Reading a Nanobody Interface Against an HNH Nuclease Domain, One Trial at a Time

The target is an HNH nuclease domain-containing protein from the bacterium Myroides, and the sequence used here may be one domain of a longer protein. HNH domains are best known for cutting nucleic acids. The binder is a nanobody, a single antibody domain that reaches its target mainly through three loops. Both chains are numbered sequentially from their first residue, so the nanobody numbers follow no antibody scheme.

Target sequence: MKYAKPKGIKPISDKRKTEIQQYTILRKEFLSDPKNQICPITKQPTTDVHHKKGRVGSLFLDTRYWLAVSREGHRIIEENPEWAKENGYSLNRLN

Starting nanobody sequence: QVQLVESGGGLVQPGGSLRLSCVASGFTSDYIAYNWFRQAPGKEREFVAGVSVKTGSTYYADSVKGRFTVSRDDAKNTVYLQMNSLKPEDTGVYYCKRIGRKGGPDLWGQGTQVTVSS

In silico complex, binder last:
Amino acid sequence: MKYAKPKGIKPISDKRKTEIQQYTILRKEFLSDPKNQICPITKQPTTDVHHKKGRVGSLFLDTRYWLAVSREGHRIIEENPEWAKENGYSLNRLN
Amino acid sequence: QVQLVESGGGLVQPGGSLRLSCVASGFTSDYIAYNWFRQAPGKEREFVAGVSVKTGSTYYADSVKGRFTVSRDDAKNTVYLQMNSLKPEDTGVYYCKRIGRKGGPDLWGQGTQVTVSS
Repeated sequence: MKYAKPKGIKPISDKRKTEIQQYTILRKEFLSDPKNQICPITKQPTTDVHHKKGRVGSLFLDTRYWLAVSREGHRIIEENPEWAKENGYSLNRLN
Repeated sequence: QVQLVESGGGLVQPGGSLRLSCVASGFTSDYIAYNWFRQAPGKEREFVAGVSVKTGSTYYADSVKGRFTVSRDDAKNTVYLQMNSLKPEDTGVYYCKRIGRKGGPDLWGQGTQVTVSS
């Protein structure tokens, strides 16, 4: 049986480091794109990426389901899930 | 060394027109877009207009749609902002921003002043 130690600080895996690097690049390009400069909900400048189908697995980097929003627009989506679905700002992952 | 230089600003009466230029010098490959921003005194910098390099599509803030046109001249490494029917609310410093590709740095120009005064 392999010796086991109490878990302490867990280092980030190489796969996770690669995903973070890719996300950082894609996020900057997405939020810098002229079509994504204005939040469709609040008409304020965009600052956030909202993941319309969530962030699980391959959806994390799937920019087809990204929406550029202001901080306030993101809050509105998160606080009003049924409204967000009705308006297409949130989608079911497997629909 | 890559630099962006805006020019073409000035003082103009309401209803007038100006054409801003943004010239990129140095190595300019691997960029995805040019955006124009403006900043009035005491206000935050706001998006005005932009052009995607890949698609050629242009986008405008609601406050300038129908009055401003962004265009490119690739032979001169220049992006233009044609501003028509200018209003006092258009007063501010106009900045050109080039968006880098694949995590490359974005570049800002130093700005050009536009003043629309009655």

The site on the target joins a helix to the loop that follows it. The helix offers Arg27, Lys28, Glu29, Leu31 and Ser32; the loop offers Pro34, Lys35, Gln37 and Ile38, with Gln44 and Pro45 nearby. It is a mixed surface, with both charges on the helix and a nonpolar proline at the turn. Nothing described here was made or tested in a laboratory: the structures are computed, and every effect on binding is a prediction. Each trial applies one or more substitutions to the baseline, meaning the best design so far.

Trial 1 combines I32T, A33G and Y59H. In the first loop of the binder, Ile32 rests against target Glu29 and Ala33 against Pro34. In the second loop, Tyr59 covers Pro34 and Lys35. The trio comes out far behind in the prediction, and the baseline stays as it was. The model finds no dependable placement for the variant, so its new contacts can't be read. A likely factor is the loss of nonpolar surface at 32 and 33, though the three changes can't be separated.

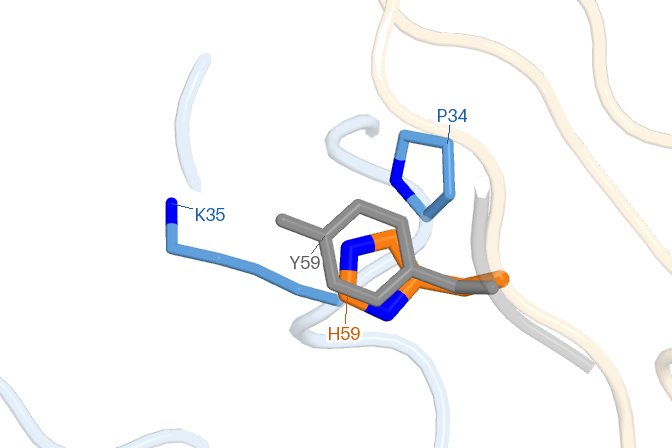
Y59H in close-up, with the old side chain in gray, the new one in orange, and target residues Pro34 and Lys35 in blue. Dashes in these pictures mark polar contacts in a single prediction; the text counts only contacts that most of the models share.

Trial 2 pairs A33F with D106Q. Ala33 sits against target Pro34, while Asp106, in the third loop, forms a salt bridge with Lys28. This pair is predicted to be very harmful, and the baseline is kept. No reliable pose emerges. Glutamine is polar but uncharged, so it can't replace the salt bridge; the much larger Phe33 may add to the trouble.

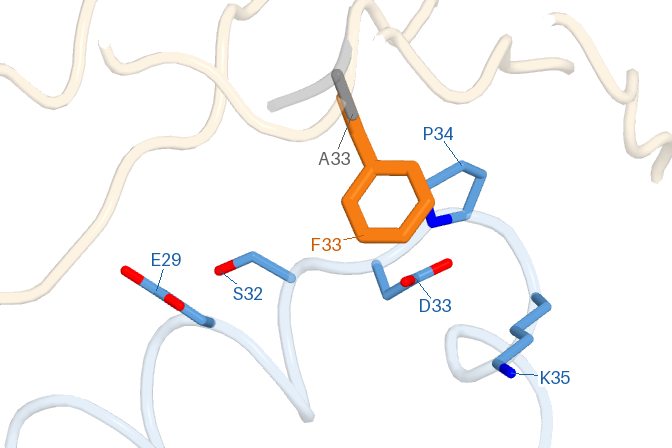
A33F laid onto the earlier design's pose, with target residues Glu29, Ser32, Asp33, Pro34 and Lys35.

Trial 3 makes three substitutions in the third loop: K102I, G104E and D106Y. The backbone of Lys102 hydrogen-bonds to target Glu29, Gly104 only grazes Lys28, and Asp106 holds its salt bridge with Lys28. The prediction puts the variant far behind, so the baseline is unchanged. The model can't place it with confidence. Tyrosine carries no negative charge to offer Lys28, which probably matters, but the other two changes may share the blame.

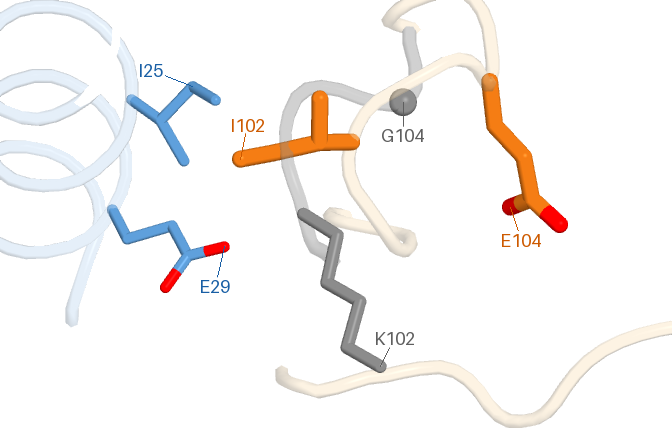
K102I and G104E laid onto the earlier design's pose, with target residues Ile25 and Glu29.

Trial 4 tests K102R with G103Y. Lys102 makes the backbone hydrogen bond to target Glu29, and Gly103, with no side chain, just brushes Ile25 and Glu29. This time the variant comes out ahead in the prediction, by a plain margin, and becomes the new baseline. Arg102 keeps the backbone bond and also lies against Ile25, where Tyr103 joins it. The added side-chain surface over a nonpolar residue probably helps; how much each substitution contributes is unknown.

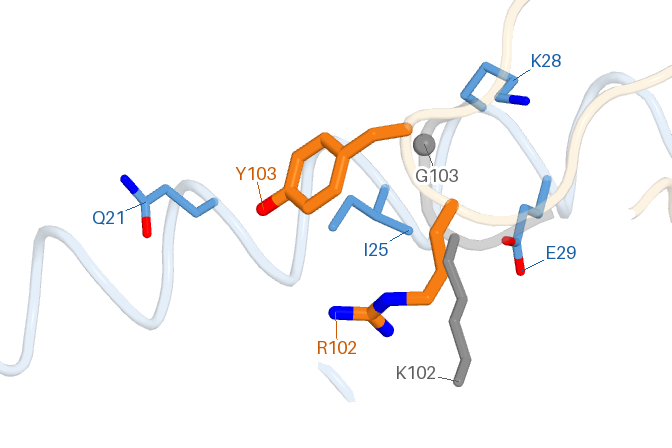
K102R and G103Y in close-up, with target residues Gln21, Ile25, Lys28 and Glu29.

Trial 5 applies I32L and P105G to that new baseline. Ile32 leans on target Glu29, whereas Pro105, in the third loop, has no steady contact with the target. The result is far behind in the prediction, and neither substitution is carried forward. No trustworthy pose is available. Leucine and isoleucine are equally nonpolar and alike in size, so the contacts don't explain so large a drop.

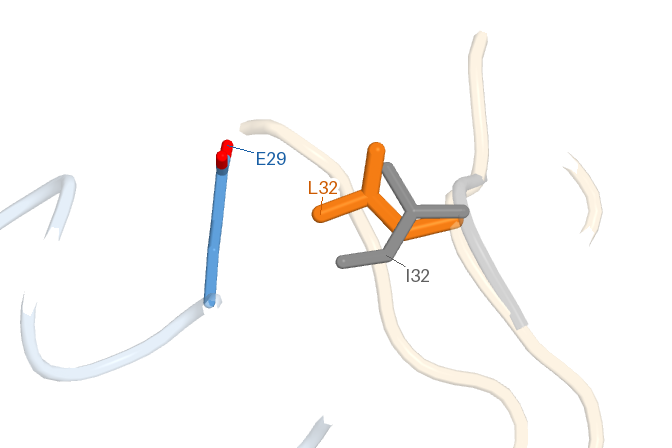
I32L laid onto the earlier design's pose, with target residue Glu29.

Trial 6 brings together G50L, Y103E and D106K. Gly50, in the second loop, skims target Pro34; Tyr103 covers Ile25; Asp106 pairs with Lys28. The combination is predicted to be strongly harmful, and the baseline stands. Its binding position is left unresolved. Lys106 would set a positive charge near the positive Lys28, a plausible source of repulsion, although the other two changes could also contribute.

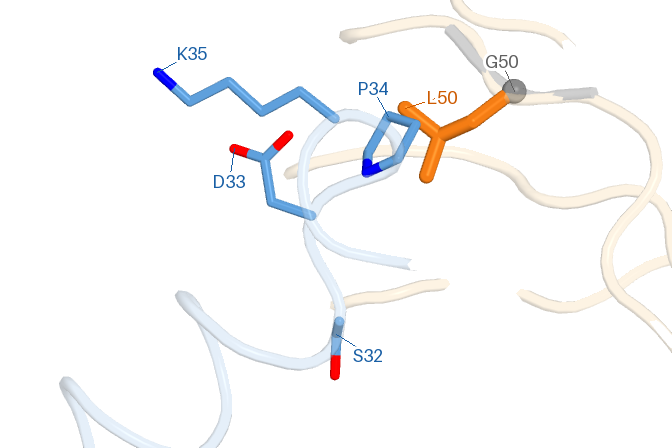
G50L laid onto the earlier design's pose, with target residues Ser32, Asp33, Pro34 and Lys35.

Trial 7 tries G50L again, now with V51A. Both residues sit in the second loop and have only slight contact with target Pro34. Again the variant falls far behind in the prediction, and the baseline doesn't move. The model offers no firm pose. Leucine is far bulkier than glycine and may crowd the proline, but V51A changes too, so the cause stays open.

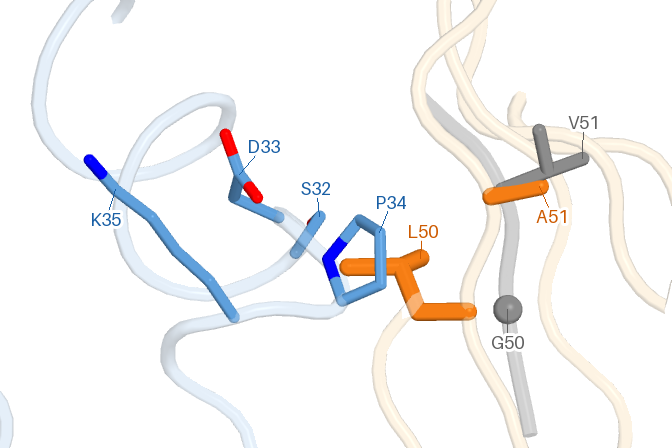
G50L and V51A laid onto the earlier design's pose, with target residues Ser32, Asp33, Pro34 and Lys35.

Trial 8 combines G50A, Y59F and G100M. Gly50 lies at the edge of target Pro34, Tyr59 covers Pro34 and Lys35, and the backbone of Gly100, in the third loop, hydrogen-bonds to Lys28. The prediction is again heavily unfavorable, and the baseline is retained. The new contacts remain unknown. Phe59 keeps the aromatic ring and loses only the hydroxyl, so the ring alone isn't enough to rescue this combination; which change does the damage is unclear.

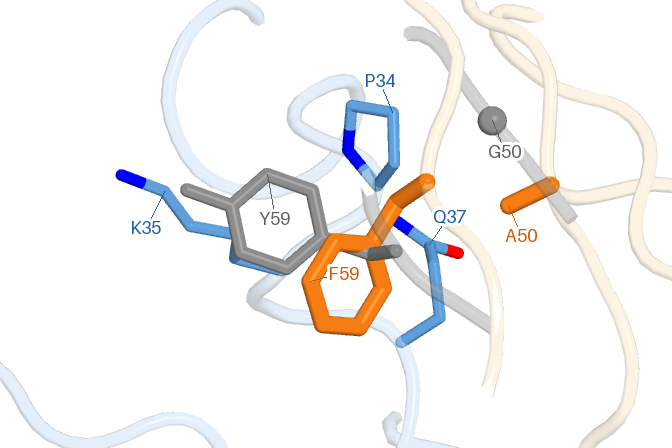
Y59F and G50A in close-up, with target residues Pro34, Lys35 and Gln37.

Trial 9 pairs I99V with D106Y, both in the third loop. Ile99 rests on target Ser32, and Asp106 holds Lys28 by charge. The pair comes out far behind, leaving the baseline in place. No settled pose is predicted. Valine is only slightly smaller than isoleucine, so the lost negative charge at 106 is the likelier problem, though the pair doesn't prove it.

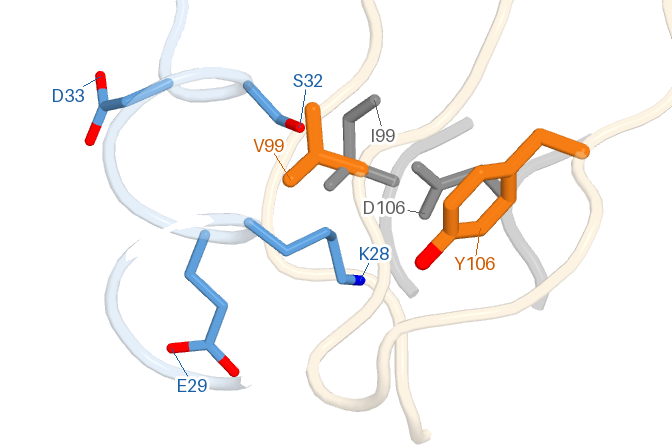
I99V and D106Y laid onto the earlier design's pose, with target residues Lys28, Glu29, Ser32 and Asp33.

Trial 10 joins A33M to G100R. Ala33 meets target Pro34, and Gly100 gives its backbone hydrogen bond to Lys28. The variant is predicted to be much worse, and the baseline is kept. Its placement is too uncertain to interpret. Arg100 adds bulk and a positive charge close to Lys28, which may disfavor the approach, while the longer Met33 is a second suspect.

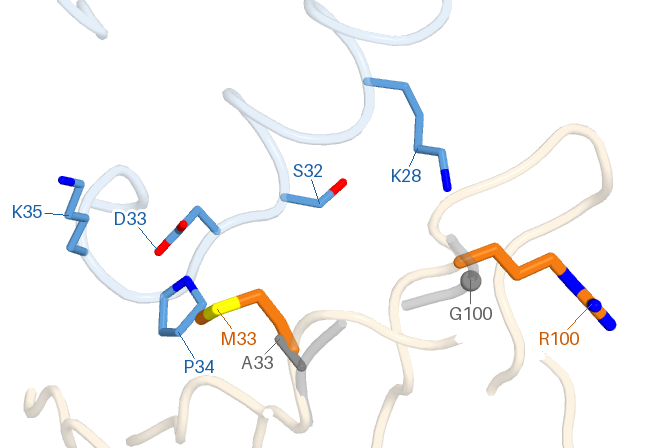
A33M and G100R laid onto the earlier design's pose, with target residues Lys28, Ser32, Asp33, Pro34 and Lys35.

Trial 11 makes S52M and Y59N in the second loop. Ser52 touches target Pro34 lightly, and Tyr59 spreads over Pro34 and Lys35. Far behind is the verdict of the prediction, so the baseline remains. The model commits to no pose. Asparagine is small and has no ring, so it probably covers less of the proline and lysine; S52M may also play a part.

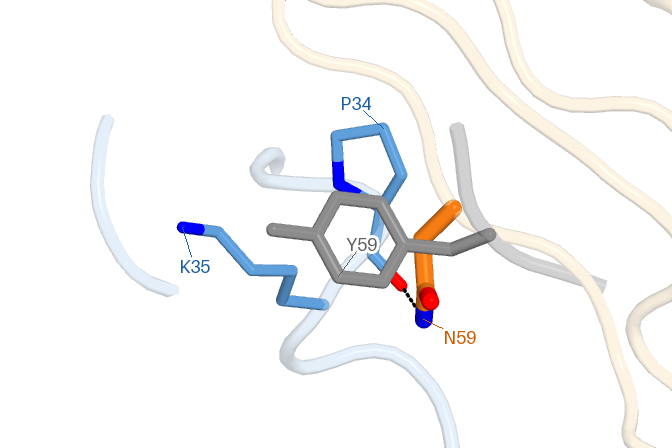
Y59N in close-up, with target residues Pro34 and Lys35.

Trial 12 tests Y59Q with G100W. Tyr59 makes the same contacts with target Pro34 and Lys35, and the backbone of Gly100 bonds to Lys28. The outcome is a large predicted loss, and the baseline is untouched. No usable pose results. Glutamine lacks the aromatic ring, and tryptophan puts a very large side chain where there was none; either could be responsible.

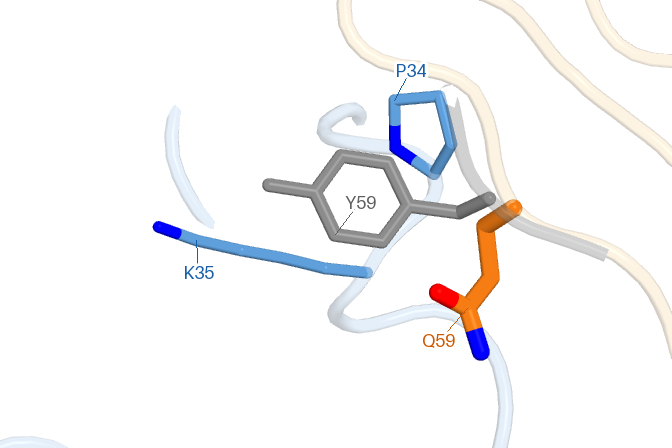
Y59Q in close-up, with target residues Pro34 and Lys35.

Trial 13 replaces two tyrosines, with Y59W and Y103L. Tyr59 covers target Pro34 and Lys35, and Tyr103 lies against Ile25. The variant lands far behind in the prediction, and the baseline holds. Its contacts can't be determined. Trp59 is aromatic but larger, and Leu103 is nonpolar but has no ring, so the contacts don't show which replacement fails.

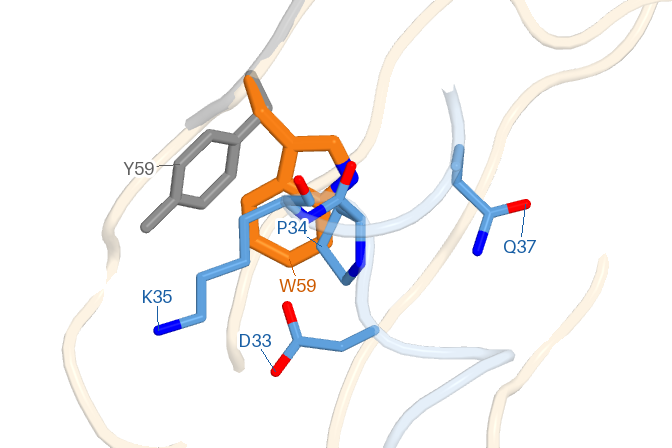
Y59W laid onto the earlier design's pose, with target residues Asp33, Pro34, Lys35 and Gln37.

Trial 14 combines I32L, I99E and P105G. Ile32 leans on target Glu29, Ile99 sits against Ser32, and Pro105 makes no steady contact. The variant comes out plainly ahead in the prediction and becomes the new baseline. Glu99 forms a salt bridge with Lys28 and a hydrogen bond to Ser32. Leu32 now reaches Lys28, Glu29 and Ser32, and Gly105 still has no steady contact. Elsewhere, Arg101 gains a salt bridge with Glu29 and Asn35 reaches Gln37, while Arg102 loses its contacts with Ile25 and Glu29, and Tyr103 leaves Ile25. Trial 5 made the same substitutions without I99E and fell far behind, so I99E makes the difference in this setting, probably by placing a negative charge beside Lys28.

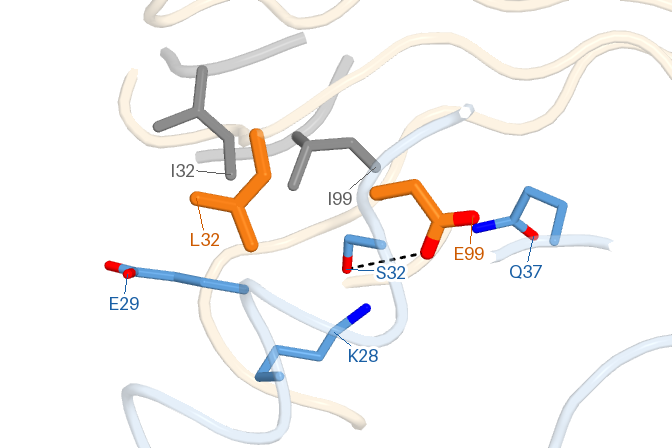
I99E and I32L in close-up, with target residues Lys28, Glu29, Ser32 and Gln37.

Trial 15 applies V51M, S52F and E99T. Val51 and Ser52 make marginal contact with target Pro34, while Glu99 bonds to Lys28 and Ser32. The trio is predicted to be very harmful, and the baseline is kept. No dependable pose is found. Threonine is uncharged and can't keep the salt bridge with Lys28, a likely part of the loss, but the two larger side chains may matter as well.

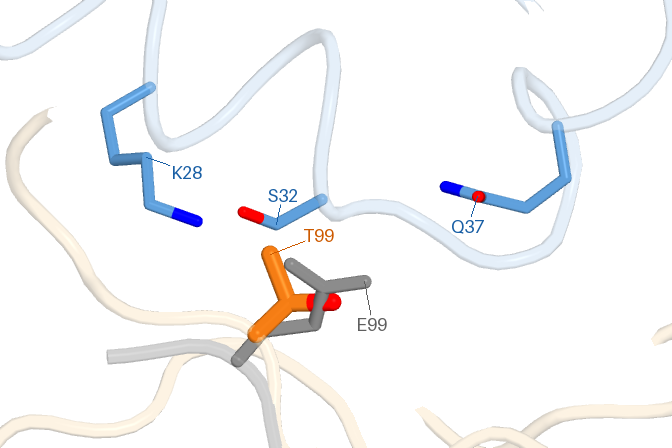
E99T laid onto the earlier design's pose, with target residues Lys28, Ser32 and Gln37.

Trial 16 brings in A33V, S52M and Y103V. Ala33 rests on target Pro34 and Ser52 scarcely meets it; Tyr103 now hydrogen-bonds to Arg27 and lies over Lys28. The prediction drops sharply, and the baseline is unchanged. The variant's pose is unresolved. Val103 is smaller, with no polar group on its side chain to replace the tyrosine's, which may weaken this edge, though the three effects can't be separated.

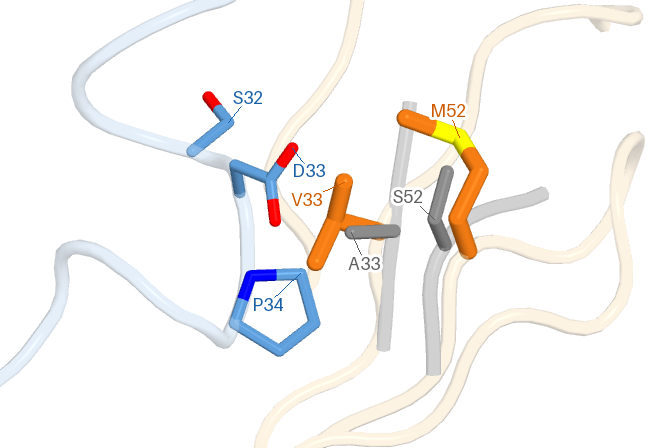
S52M and A33V laid onto the earlier design's pose, with target residues Ser32, Asp33 and Pro34.

Trial 17 pairs L32S with N35F, both in the first loop. Leu32 covers target Lys28, Glu29 and Ser32. The side chain of Asn35 hydrogen-bonds to the backbone of Ser32 and also touches Pro34 and Gln37. This pair comes out far behind, and the baseline stays. The model gives no clear pose. Phenylalanine can't form a side-chain hydrogen bond, and serine offers little nonpolar surface, so both losses are plausible causes.

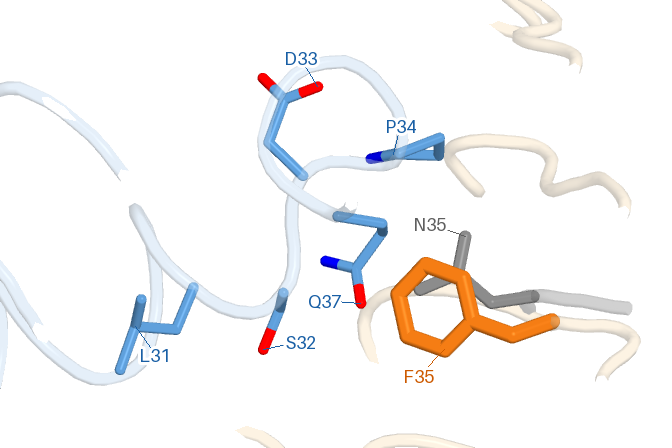
N35F in close-up, with target residues Leu31, Ser32, Asp33, Pro34 and Gln37.

The best design overall is the one from trial 14, which carries I32L, I99E, K102R, G103Y and P105G. It is predicted to be far better than the start, with a confidently modelled interface.

Final nanobody sequence: QVQLVESGGGLVQPGGSLRLSCVASGFTSDYLAYNWFRQAPGKEREFVAGVSVKTGSTYYADSVKGRFTVSRDDAKNTVYLQMNSLKPEDTGVYYCKREGRRYGGDLWGQGTQVTVSS

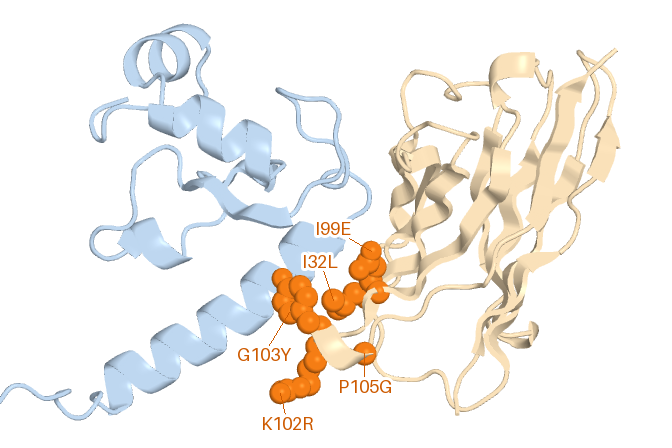
The whole final complex, with the target in pale blue, the binder in pale orange, and the side chains that differ from the start as orange spheres.

What this target wants, as far as the predictions favor anything, is charge matched to the helix and a close, modest fit at the proline. Lys28 is the center of the charged part. Asp106 and Glu99 both pair with it, and acidic side chains are favored at both positions: glutamine, tyrosine and lysine at 106 all appear in failed combinations, as does threonine at 99. Arg101 answers Glu29 with the opposite charge. At 103, tyrosine is favored over glutamate, leucine or valine, with contacts to Arg27 and Lys28 in the final model.

Around Pro34, the predictions favor keeping Ala33, Tyr59 and the untested Phe47, which also reaches Gln37 and Ile38. Every replacement tried at 33 or 59 fell far behind, but always alongside other changes, so these are cautions rather than proofs. Asn35 suits its place by bonding to the backbone of Ser32. At 32, a nonpolar side chain is favored over threonine or serine, and leucine succeeds only alongside Glu99.

It seems wise to avoid bulk at Gly50 and Ser52, and any side chain at Gly100, whose backbone bonds to Lys28, though no trial isolates these positions. Above all, avoid removing the negative charges that face Lys28.